# Swapping antibody side chains against a STAS/SEC14 domain

The target is a STAS/SEC14 domain-containing protein from Hymenobacteraceae.

Target sequence (residues carry no prefix): MRKTYYASAGLTLDYDQGQKTAYAVWNGFLNSQEFKEATLKCLQLMEEEGVVRWLADNRKMKAIRQADQHWFVENIMPRMLQSTLRRMATLVSEDMFNKMAVDQIMQRIEQPDHLVLRDFNDEAQALAWLMMPLTEQGQRNSKESNG

Starting antibody Fv (heavy chain H: and light chain L:, each numbered sequentially): VH: QVQLQQSDAELVKPGASVKISCKASGYTFTNHKMHWVKQKPEQGLEWIGYILPGSGFTKYNEKFKGKATLTADKSSSTAYMQLNSLTSEDSAVYFCKMNTRDYWGQGTTLTVSS VL: DIVMTQSQKFMSTSLGNRVSVTCKASQNIYDWLAWFQQKPGQSPKTLIYSASTRNSGVPDRFTGSGSGTDFTLTINNVQSEDLAEYFCQQHFSTPYTFGGGTKLEIK

This is the structural model for those sequences.
């Protein structure tokens, strides 16, 4: 059952305890204070509940300030990568600048073996992938070795 | 119902090692951090570290690096803490703890005595 | 390391009174603060997490407040079963340090 954990003008963050799945729906432009507060809430939920599945819905999110991208990479990303998280689906932003910023952030990730990150344009496809049973083979990105 | 059942009290000699267990039930073991905490009456509570049982990742308080080793057995849903080179300063009650808001084990009393 | 300070080691009160236990962090921890209750001979029990959110099954006479560096656990209408030691702990940055504790006595 999906319940709201945190809400602001720039982020609605819901959690489904049964599926250990978080839904982060981003909206508009966030100033630095709003961005820091929202991303710290995301990390806090992730750690408090032992979240394993994450939907980052960036479709309506606007540009992320460059200083905030740097702050995110240094302060949030390491802790996210060393969490219980197993899958993260990103619904790509309609804003080209947001998409570019997120892509550049994701390129700097040294991805751990247990976490798979994927981009989607279609919400139904993202959810279908996100909800697949978690296994060692599915988790280790064995997609290319389909037999 | 979530339960964390710890192993029994230990009486050991200086220089020995001990392995304290924490058996988890009532939740998916691999989806939550397992923390370990030391309590001494005069020195209060100290965070030792945590393990992510799903990946085996550990994070330690620097004070306990080399003293404590955290492991987990997914098949038995059991977390372990090994304490090495025991001294009287290691005499304490040790707790396992699921996440920041959740359940504590009942505690394991360790007495190091010559 | 972030130092968590509970300036009062002992507090004494009467049934029905309101008591406040304070906790100060040596740097900004936002609301990444939990409160625990420990009765003699027992393991700790989580009362409050995220500075102000009551854990499941905790009576609403326990409230947490504050953010940044200054945090308060308030116990309204103190009951005899509230005789315990109260600790804060931060989870913002490792090592996840505890306050020194505050023992509550009930006259």
């Amino acid at each position: 059952m999906r319940k709201t954990y945190y809400a602001s003008a720039g982020l609605t963050l819901d959690y489904d305890q049964g599926q250990k799945t978080a839904y982060a729906v981003w909206n508009g432009f966030l100033n630095s204070q709003e961005f820091k507060e929202a991303t710290l809430k995301c990390l806090q939920l992730m750690e408090e509940e032992g979240v394993v599945r994450w939907l980052a819905d960036n479709r309506k999110m606007k540009a992320i300030r460059q200083a905030d991208q740097h702050w995110f990479v240094e302060n949030i990303m390491p802790r996210m990568l060393q969490s219980t998280l197993r899958r993260m689906a990103t619904l790509v932003s309609e804003d080209m600048f947001n998409k570019m910023a997120v892509d550049q952030i994701m390129q700097r990730i040294e991805q751990p073996d247990h976490l798979v990150l994927r981009d989607f344009n279609d919400e139904a496809q993202a959810l279908a992938w996100l909800m697949m049973p978690l296994t060692e083979q599915g988790q280790r990105n064995s997609k290319e070795s389909n037999g | 119902q979530v339960q964390l059942q710890q192993s029994d009290a230990e009486l050991v000699k200086p220089g020995a090692s001990v392995k304290i267990s924490c058996k988890a039930s009532g939740y998916t073991f691999t989806n939550h951090k397992m923390h370990w905490v030391k309590q001494k009456p005069e020195q209060g509570l100290e965070w030792i570290g945590y393990i992510l049982p799903g990946s085996g990742f550990t994070k330690y308080n620097e004070k306990f690096k080399g003293k404590a080793t955290l492991t987990a057995d997914k098949s038995s849903s059991t977390a372990y803490m090994q304490l090495n080179s025991l001294t009287s300063e290691d005499s304490a009650v040790y707790f396992c703890k699921m996440n920041t808001r959740d359940y504590w084990g009942q505690g394991t009393t360790l007495t190091v005595s010559s | 390391d972030i130092v968590m300070t509970q300036s009062q080691k002992f507090m004494s009160t009467s049934l029905g009174n309101r008591v406040s236990v304070t906790c100060k962090a040596s740097q900004n921890i936002y609301d990444w603060l939990a409160w625990f209750q420990q009765k003699p001979g027992q393991s700790p029990k989580t009362l409050i997490y995220s500075a102000s959110t009551r854990n499941s099954g905790v009576p609403d006479r326990f409230t947490g407040s504050g953010s940044g560096t200054d945090f308060t656990l308030t116990i309204n209408n103190v009951q005899s079963e509230d005789l315990a030691e109260y600790f804060c702990q931060q989870h913002f940055s490792t090592p996840y340090t505890f306050g020194g504790g505050t023992k509550l006595e009930i006259k």

All structures and binding effects here come from computation, not from measurement.

## Variant 1

Swapping H:lysine 33 to arginine and H:leucine 52 to asparagine is likely an improvement on the starting design. In CDR-H1, arginine keeps lysine's salt bridge to Glu47, packs against that residue and adds a hydrogen bond to the Gln82 backbone. In CDR-H2, asparagine trades leucine's packing on Ser83 and Thr84 for a hydrogen bond to the Ser83 backbone. This stretch of backbone seems to welcome polar partners, though neither swap can claim the credit alone. The variant becomes the incumbent, the design that further swaps build on.

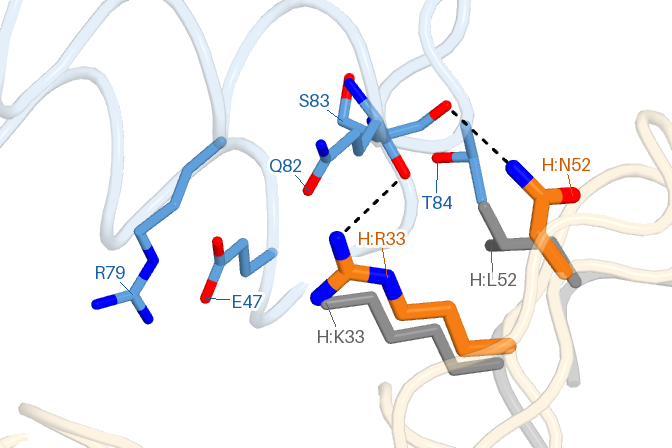
H:lysine 33 to arginine and H:leucine 52 to asparagine near Glu47, Gln82 and Ser83, with old side chains gray, new ones orange and target residues blue. Only one of the repeated predictions is pictured each time, with dashes for its possible hydrogen bonds; a bond that most other predictions lack is treated as absent in the text.

## Variant 2

For H:phenylalanine 57 to asparagine with H:arginine 101 to leucine, predicted binding is lower. In the incumbent, H:Phe57 in CDR-H2 rests on Gln82, while H:Arg101 in CDR-H3 only grazes Gln17. The variant docks differently, with H:Asn57 bonding to the Glu110 backbone and H:Leu101 against Glu74. Either swap could be what unsettles the old arrangement, and neither is kept.

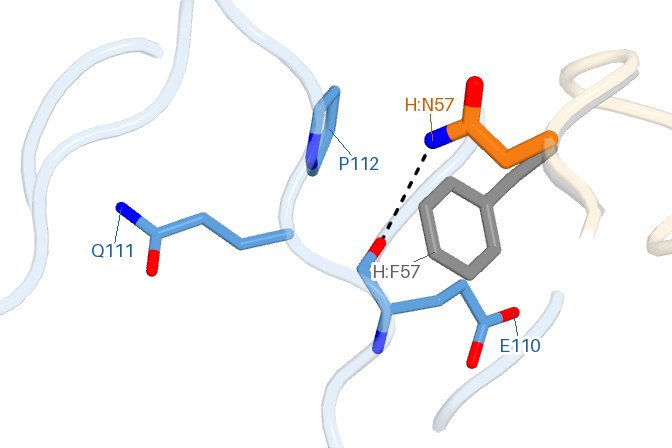
H:phenylalanine 57 to asparagine near Glu110, Gln111 and Pro112, with the incumbent overlaid on the variant's pose.

## Variant 3

Our model suggests that L:tyrosine 49 to aspartate with L:phenylalanine 92 to leucine severely hinders recognition of the target. The framework residue L:Tyr49 lies against Glu48, and L:Phe92 in CDR-L3 touches Leu40 while its backbone bonds to Arg79. In the variant's altered pose, L:Asp49 has no stable partner and L:Leu92 meets Gln104 and Gln107. Repulsion between aspartate and Glu48 is one plausible cause. The incumbent stays.

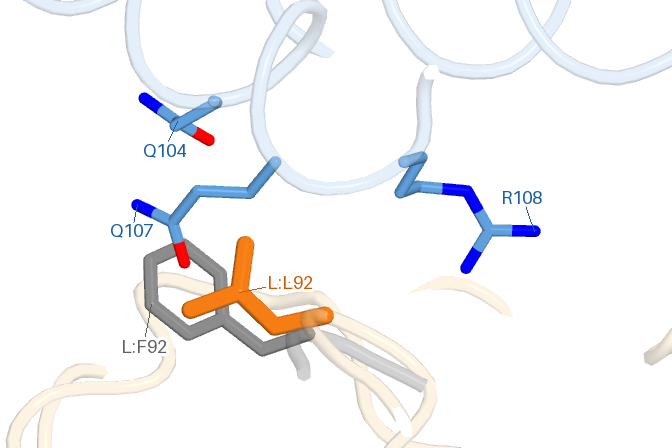
L:phenylalanine 92 to leucine near Gln104, Gln107 and Arg108, with the incumbent overlaid on the variant's pose.

## Variant 4

Here's my read on H:arginine 33 to histidine: probably a gain in predicted affinity. Histidine gives up the Glu47 contacts, salt bridge included, but keeps the bond to the Gln82 backbone. Two hydrogen bonds appear nearby, from the H:Asn31 backbone to Thr84 and from H:Asn52 to the Gln82 backbone. The compact ring may let its neighbors settle more snugly than the long arginine does. This is the new incumbent.

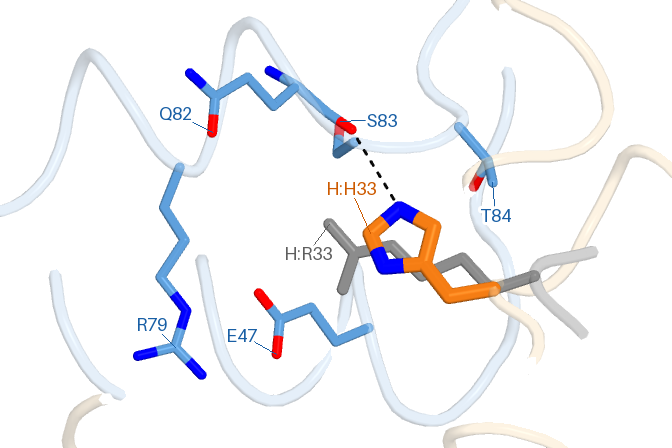
H:arginine 33 to histidine near Glu47, Gln82 and Thr84.

## Variant 5

Swapping H:threonine 100 to serine and L:aspartate 31 to serine is likely a setback. In CDR-H3, serine preserves threonine's packing on Glu48 and adds a bond to its backbone. In CDR-L1, serine still bonds to Gln44, but aspartate's salt bridge with Lys41 becomes an ordinary hydrogen bond. Losing that charge pair may outweigh the new bonds, although the two swaps aren't tested separately. Both are dropped.

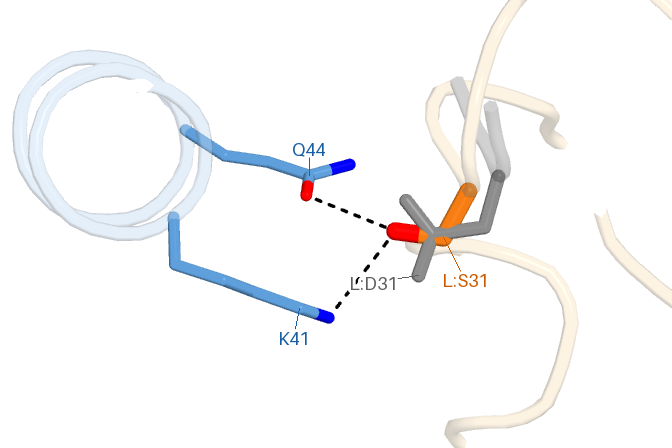
L:aspartate 31 to serine beside Lys41 and Gln44.

## Variant 6

For H:tyrosine 50 to tryptophan with L:tryptophan 32 to tyrosine, computed binding is much lower. H:Tyr50 in CDR-H2 merely brushes Gln82, and its replacement finds no lasting contact. L:Trp32 in CDR-L1 spans the helical residues Leu40, Leu43, Gln44 and Arg79, whereas the smaller tyrosine reaches only Leu40. The pose shifts, and L:Tyr49 loses Glu48. I suspect the smaller ring, but the heavy-chain swap may contribute. The incumbent holds.

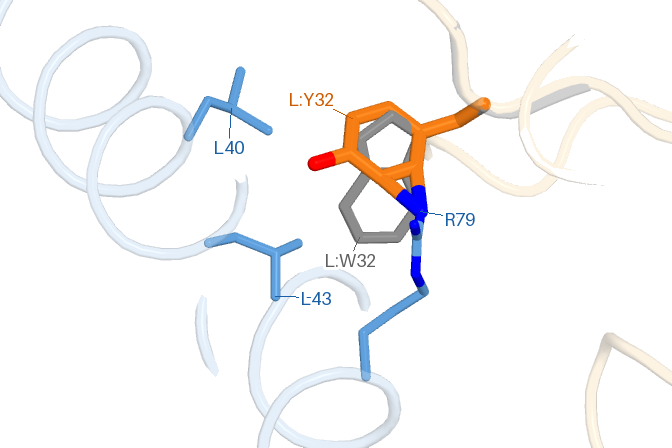
L:tryptophan 32 to tyrosine near Leu40, Leu43 and Arg79, with the incumbent overlaid on the variant's pose.

## Variant 7

Our model suggests that H:glycine 54 to leucine enhances recognition of the target. Lacking a side chain, glycine makes no consistent contact from this spot in CDR-H2. Leucine reaches the loop residues Thr84, Arg86 and His114. Even polar residues offer carbon surfaces to pack against, and covering them probably explains the gain. The swap is carried forward.

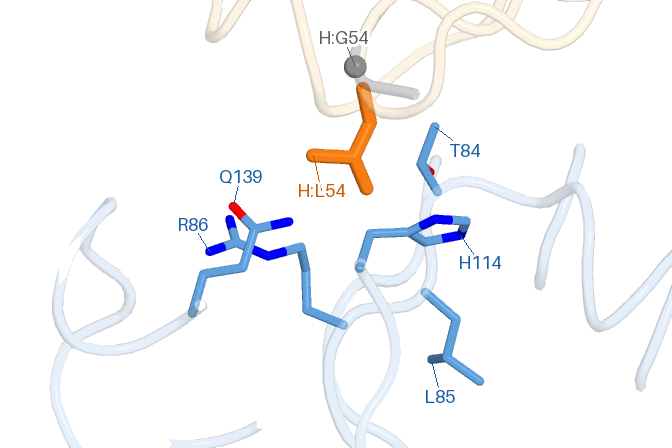
H:glycine 54 to leucine near Thr84, Arg86 and His114.

## Variant 8

My read on H:asparagine 52 to alanine with L:histidine 91 to lysine: probably a loss in modelled affinity. Alanine cannot make asparagine's bonds to the Gln82 and Ser83 backbones, while L:Lys91 in CDR-L3 retains histidine's backbone bond to Arg79. H:Asn31 and H:Leu54 both lose Thr84, and H:His32 loses Glu49, though H:Thr100 gains contacts with Glu48 and Glu49. That hints at asparagine organizing its neighborhood, without clearing the lysine. Neither swap is kept.

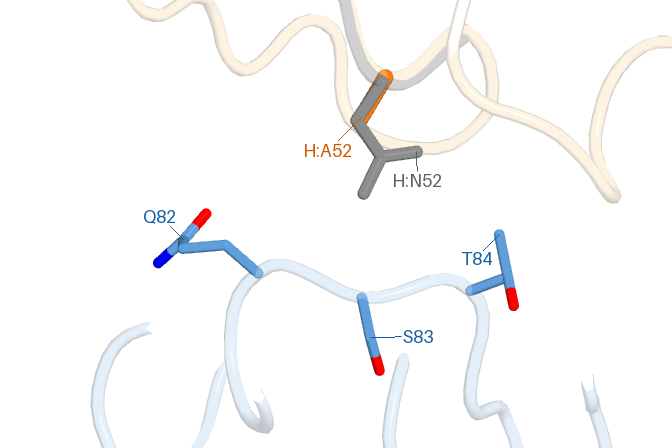
H:asparagine 52 to alanine beside Gln82, Ser83 and Thr84.

## Variant 9

Swapping L:tryptophan 32 to serine is likely a major setback. Tryptophan's broad contact with Leu40, Leu43, Gln44 and Arg79 dwindles to a glancing touch on Leu40, and the antibody adopts another pose. Because this swap comes alone, it is more direct evidence that the large ring anchors the light chain. The incumbent keeps its tryptophan.

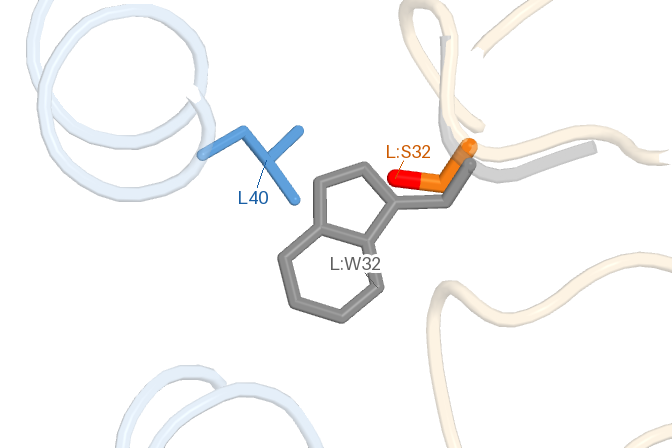
L:tryptophan 32 to serine near Leu40, with the incumbent overlaid on the variant's pose.

## Variant 10

For H:leucine 54 to methionine with L:tyrosine 30 to leucine, expected binding is lower. Methionine keeps Arg86 and His114 but exchanges Thr84 for Glu136, while H:His33 picks up Thr84. In CDR-L1, leucine scarcely reaches Leu40, where tyrosine packs. L:Phe92 also loses Leu40, and H:His32 loses Glu49. Thinner coverage of the hydrophobic Leu40 could be the cost, as could methionine's flexibility. The incumbent stays.

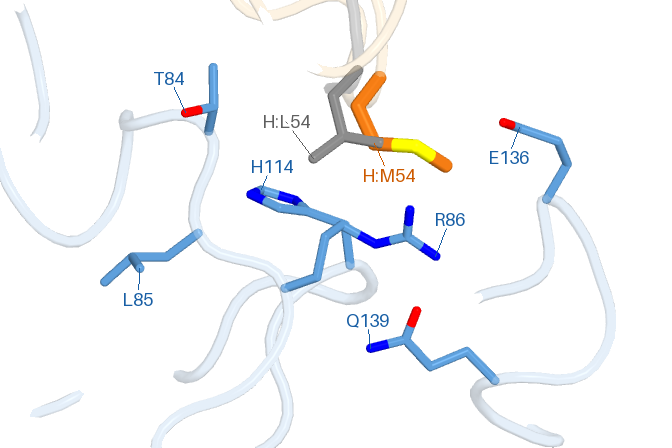
H:leucine 54 to methionine near Thr84, Arg86, His114 and Glu136.

## Variant 11

Our model suggests that L:tyrosine 49 to phenylalanine has little effect on recognition. Either ring lies against Glu48, so the hydroxyl appears dispensable. Elsewhere, H:Ser55 slips off His114 at no evident cost. The incumbent is unchanged.

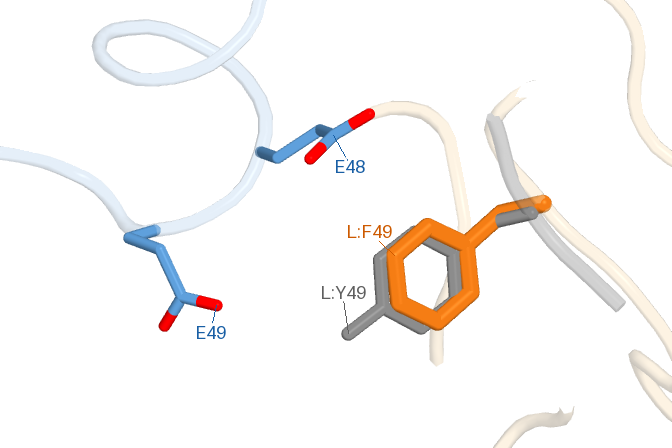
L:tyrosine 49 to phenylalanine beside Glu48 and Glu49.

## Variant 12

Here's my read on H:phenylalanine 57 to tyrosine: probably no real difference in predicted affinity. The ring still rests on Gln82 and now also hydrogen bonds to it. Such a bond may only repay the cost of taking both partners away from water. Phenylalanine stays.

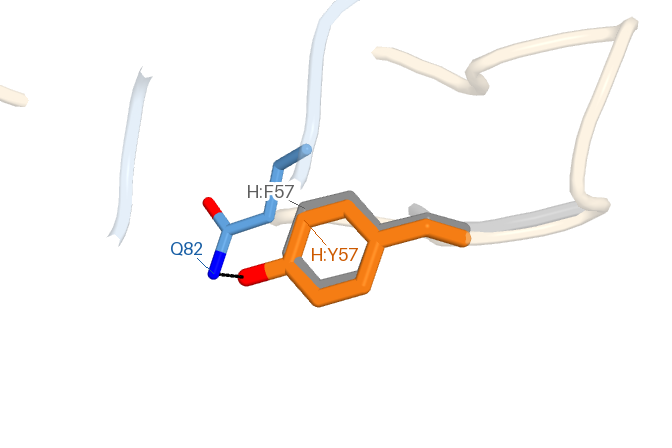
H:phenylalanine 57 to tyrosine beside Gln82.

## Variant 13

Swapping H:histidine 32 to phenylalanine and L:phenylalanine 92 to methionine is likely a wash. In CDR-H1, phenylalanine keeps histidine's packing on Glu49 and extends to Gly50. Methionine preserves both the Leu40 contact and the backbone bond to Arg79. Both swaps may be tolerated, or their effects may cancel. Neither is adopted.

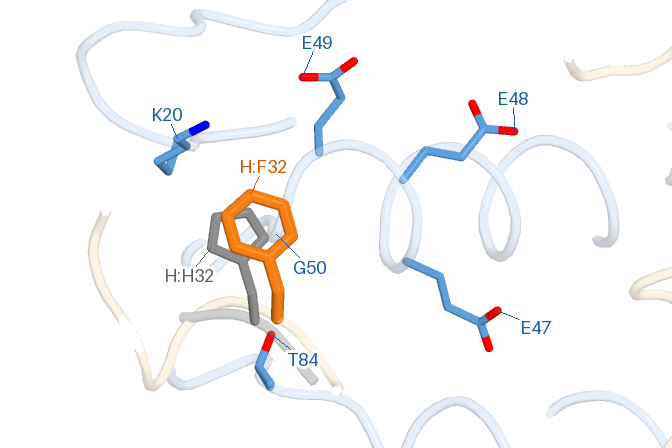
H:histidine 32 to phenylalanine near Lys20, Glu49 and Gly50.

## Variant 14

For L:phenylalanine 92 to tryptophan, predicted binding is lower. Both residues pack against Leu40 and bond to Arg79 through their backbone, so the contacts don't explain the drop. The incumbent stands.

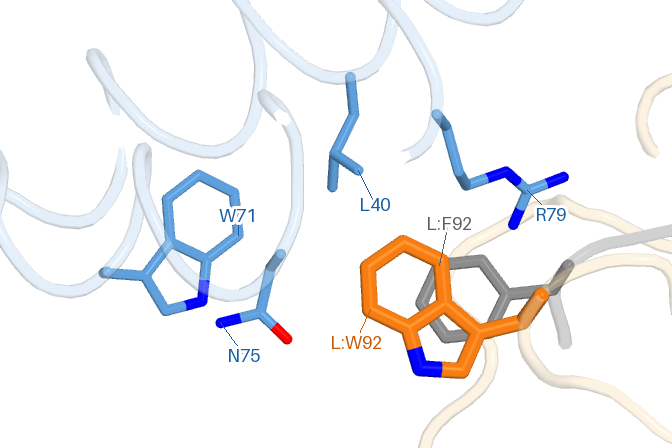
L:phenylalanine 92 to tryptophan near Leu40, Trp71, Asn75 and Arg79.

## What this target wants

The best design is variant 7, predicted to bind far better than the start. It carries H:lysine 33 to histidine, H:leucine 52 to asparagine and H:glycine 54 to leucine.

Final sequence: VH: QVQLQQSDAELVKPGASVKISCKASGYTFTNHHMHWVKQKPEQGLEWIGYINPLSGFTKYNEKFKGKATLTADKSSSTAYMQLNSLTSEDSAVYFCKMNTRDYWGQGTTLTVSS VL: DIVMTQSQKFMSTSLGNRVSVTCKASQNIYDWLAWFQQKPGQSPKTLIYSASTRNSGVPDRFTGSGSGTDFTLTINNVQSEDLAEYFCQQHFSTPYTFGGGTKLEIK

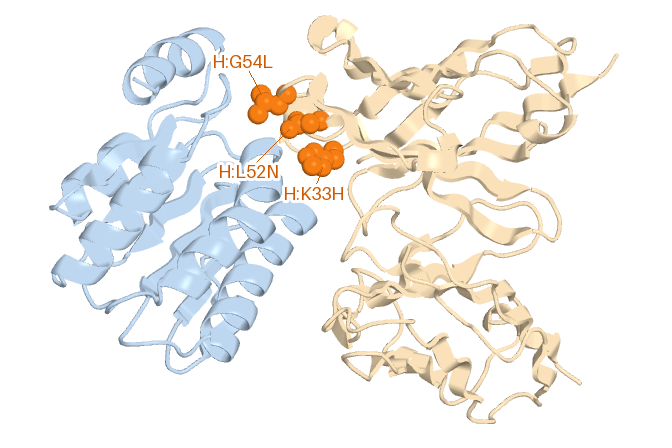
The whole final complex, with the target pale blue, the antibody pale orange and side chains that differ from the start as orange spheres.

On the heavy chain, the predictions favor compact hydrogen-bonding side chains, H:His33 and H:Asn52, facing the backbone around Gln82 and Ser83. Beside them, they favor a hydrophobic H:Leu54 against Thr84, Arg86 and His114. Phenylalanine or tyrosine serves at H:57. The best model also has H:Asn99 bonding to the Glu48 backbone and a positive H:Arg101 paired with Glu49.

On the light chain, they favor the broad ring of L:Trp32 across the target's helices, with L:Tyr30 and L:Phe92 helping to cover Leu40. An aromatic at L:49 against Glu48 and a negative L:Asp31 opposite Lys41 also look worth keeping, though that evidence depends on paired swaps.

The predictions argue most clearly against shrinking L:Trp32, and also against tryptophan at L:92. More tentatively, they discourage placing an acid beside Glu48 or stripping the polar side chain from H:52.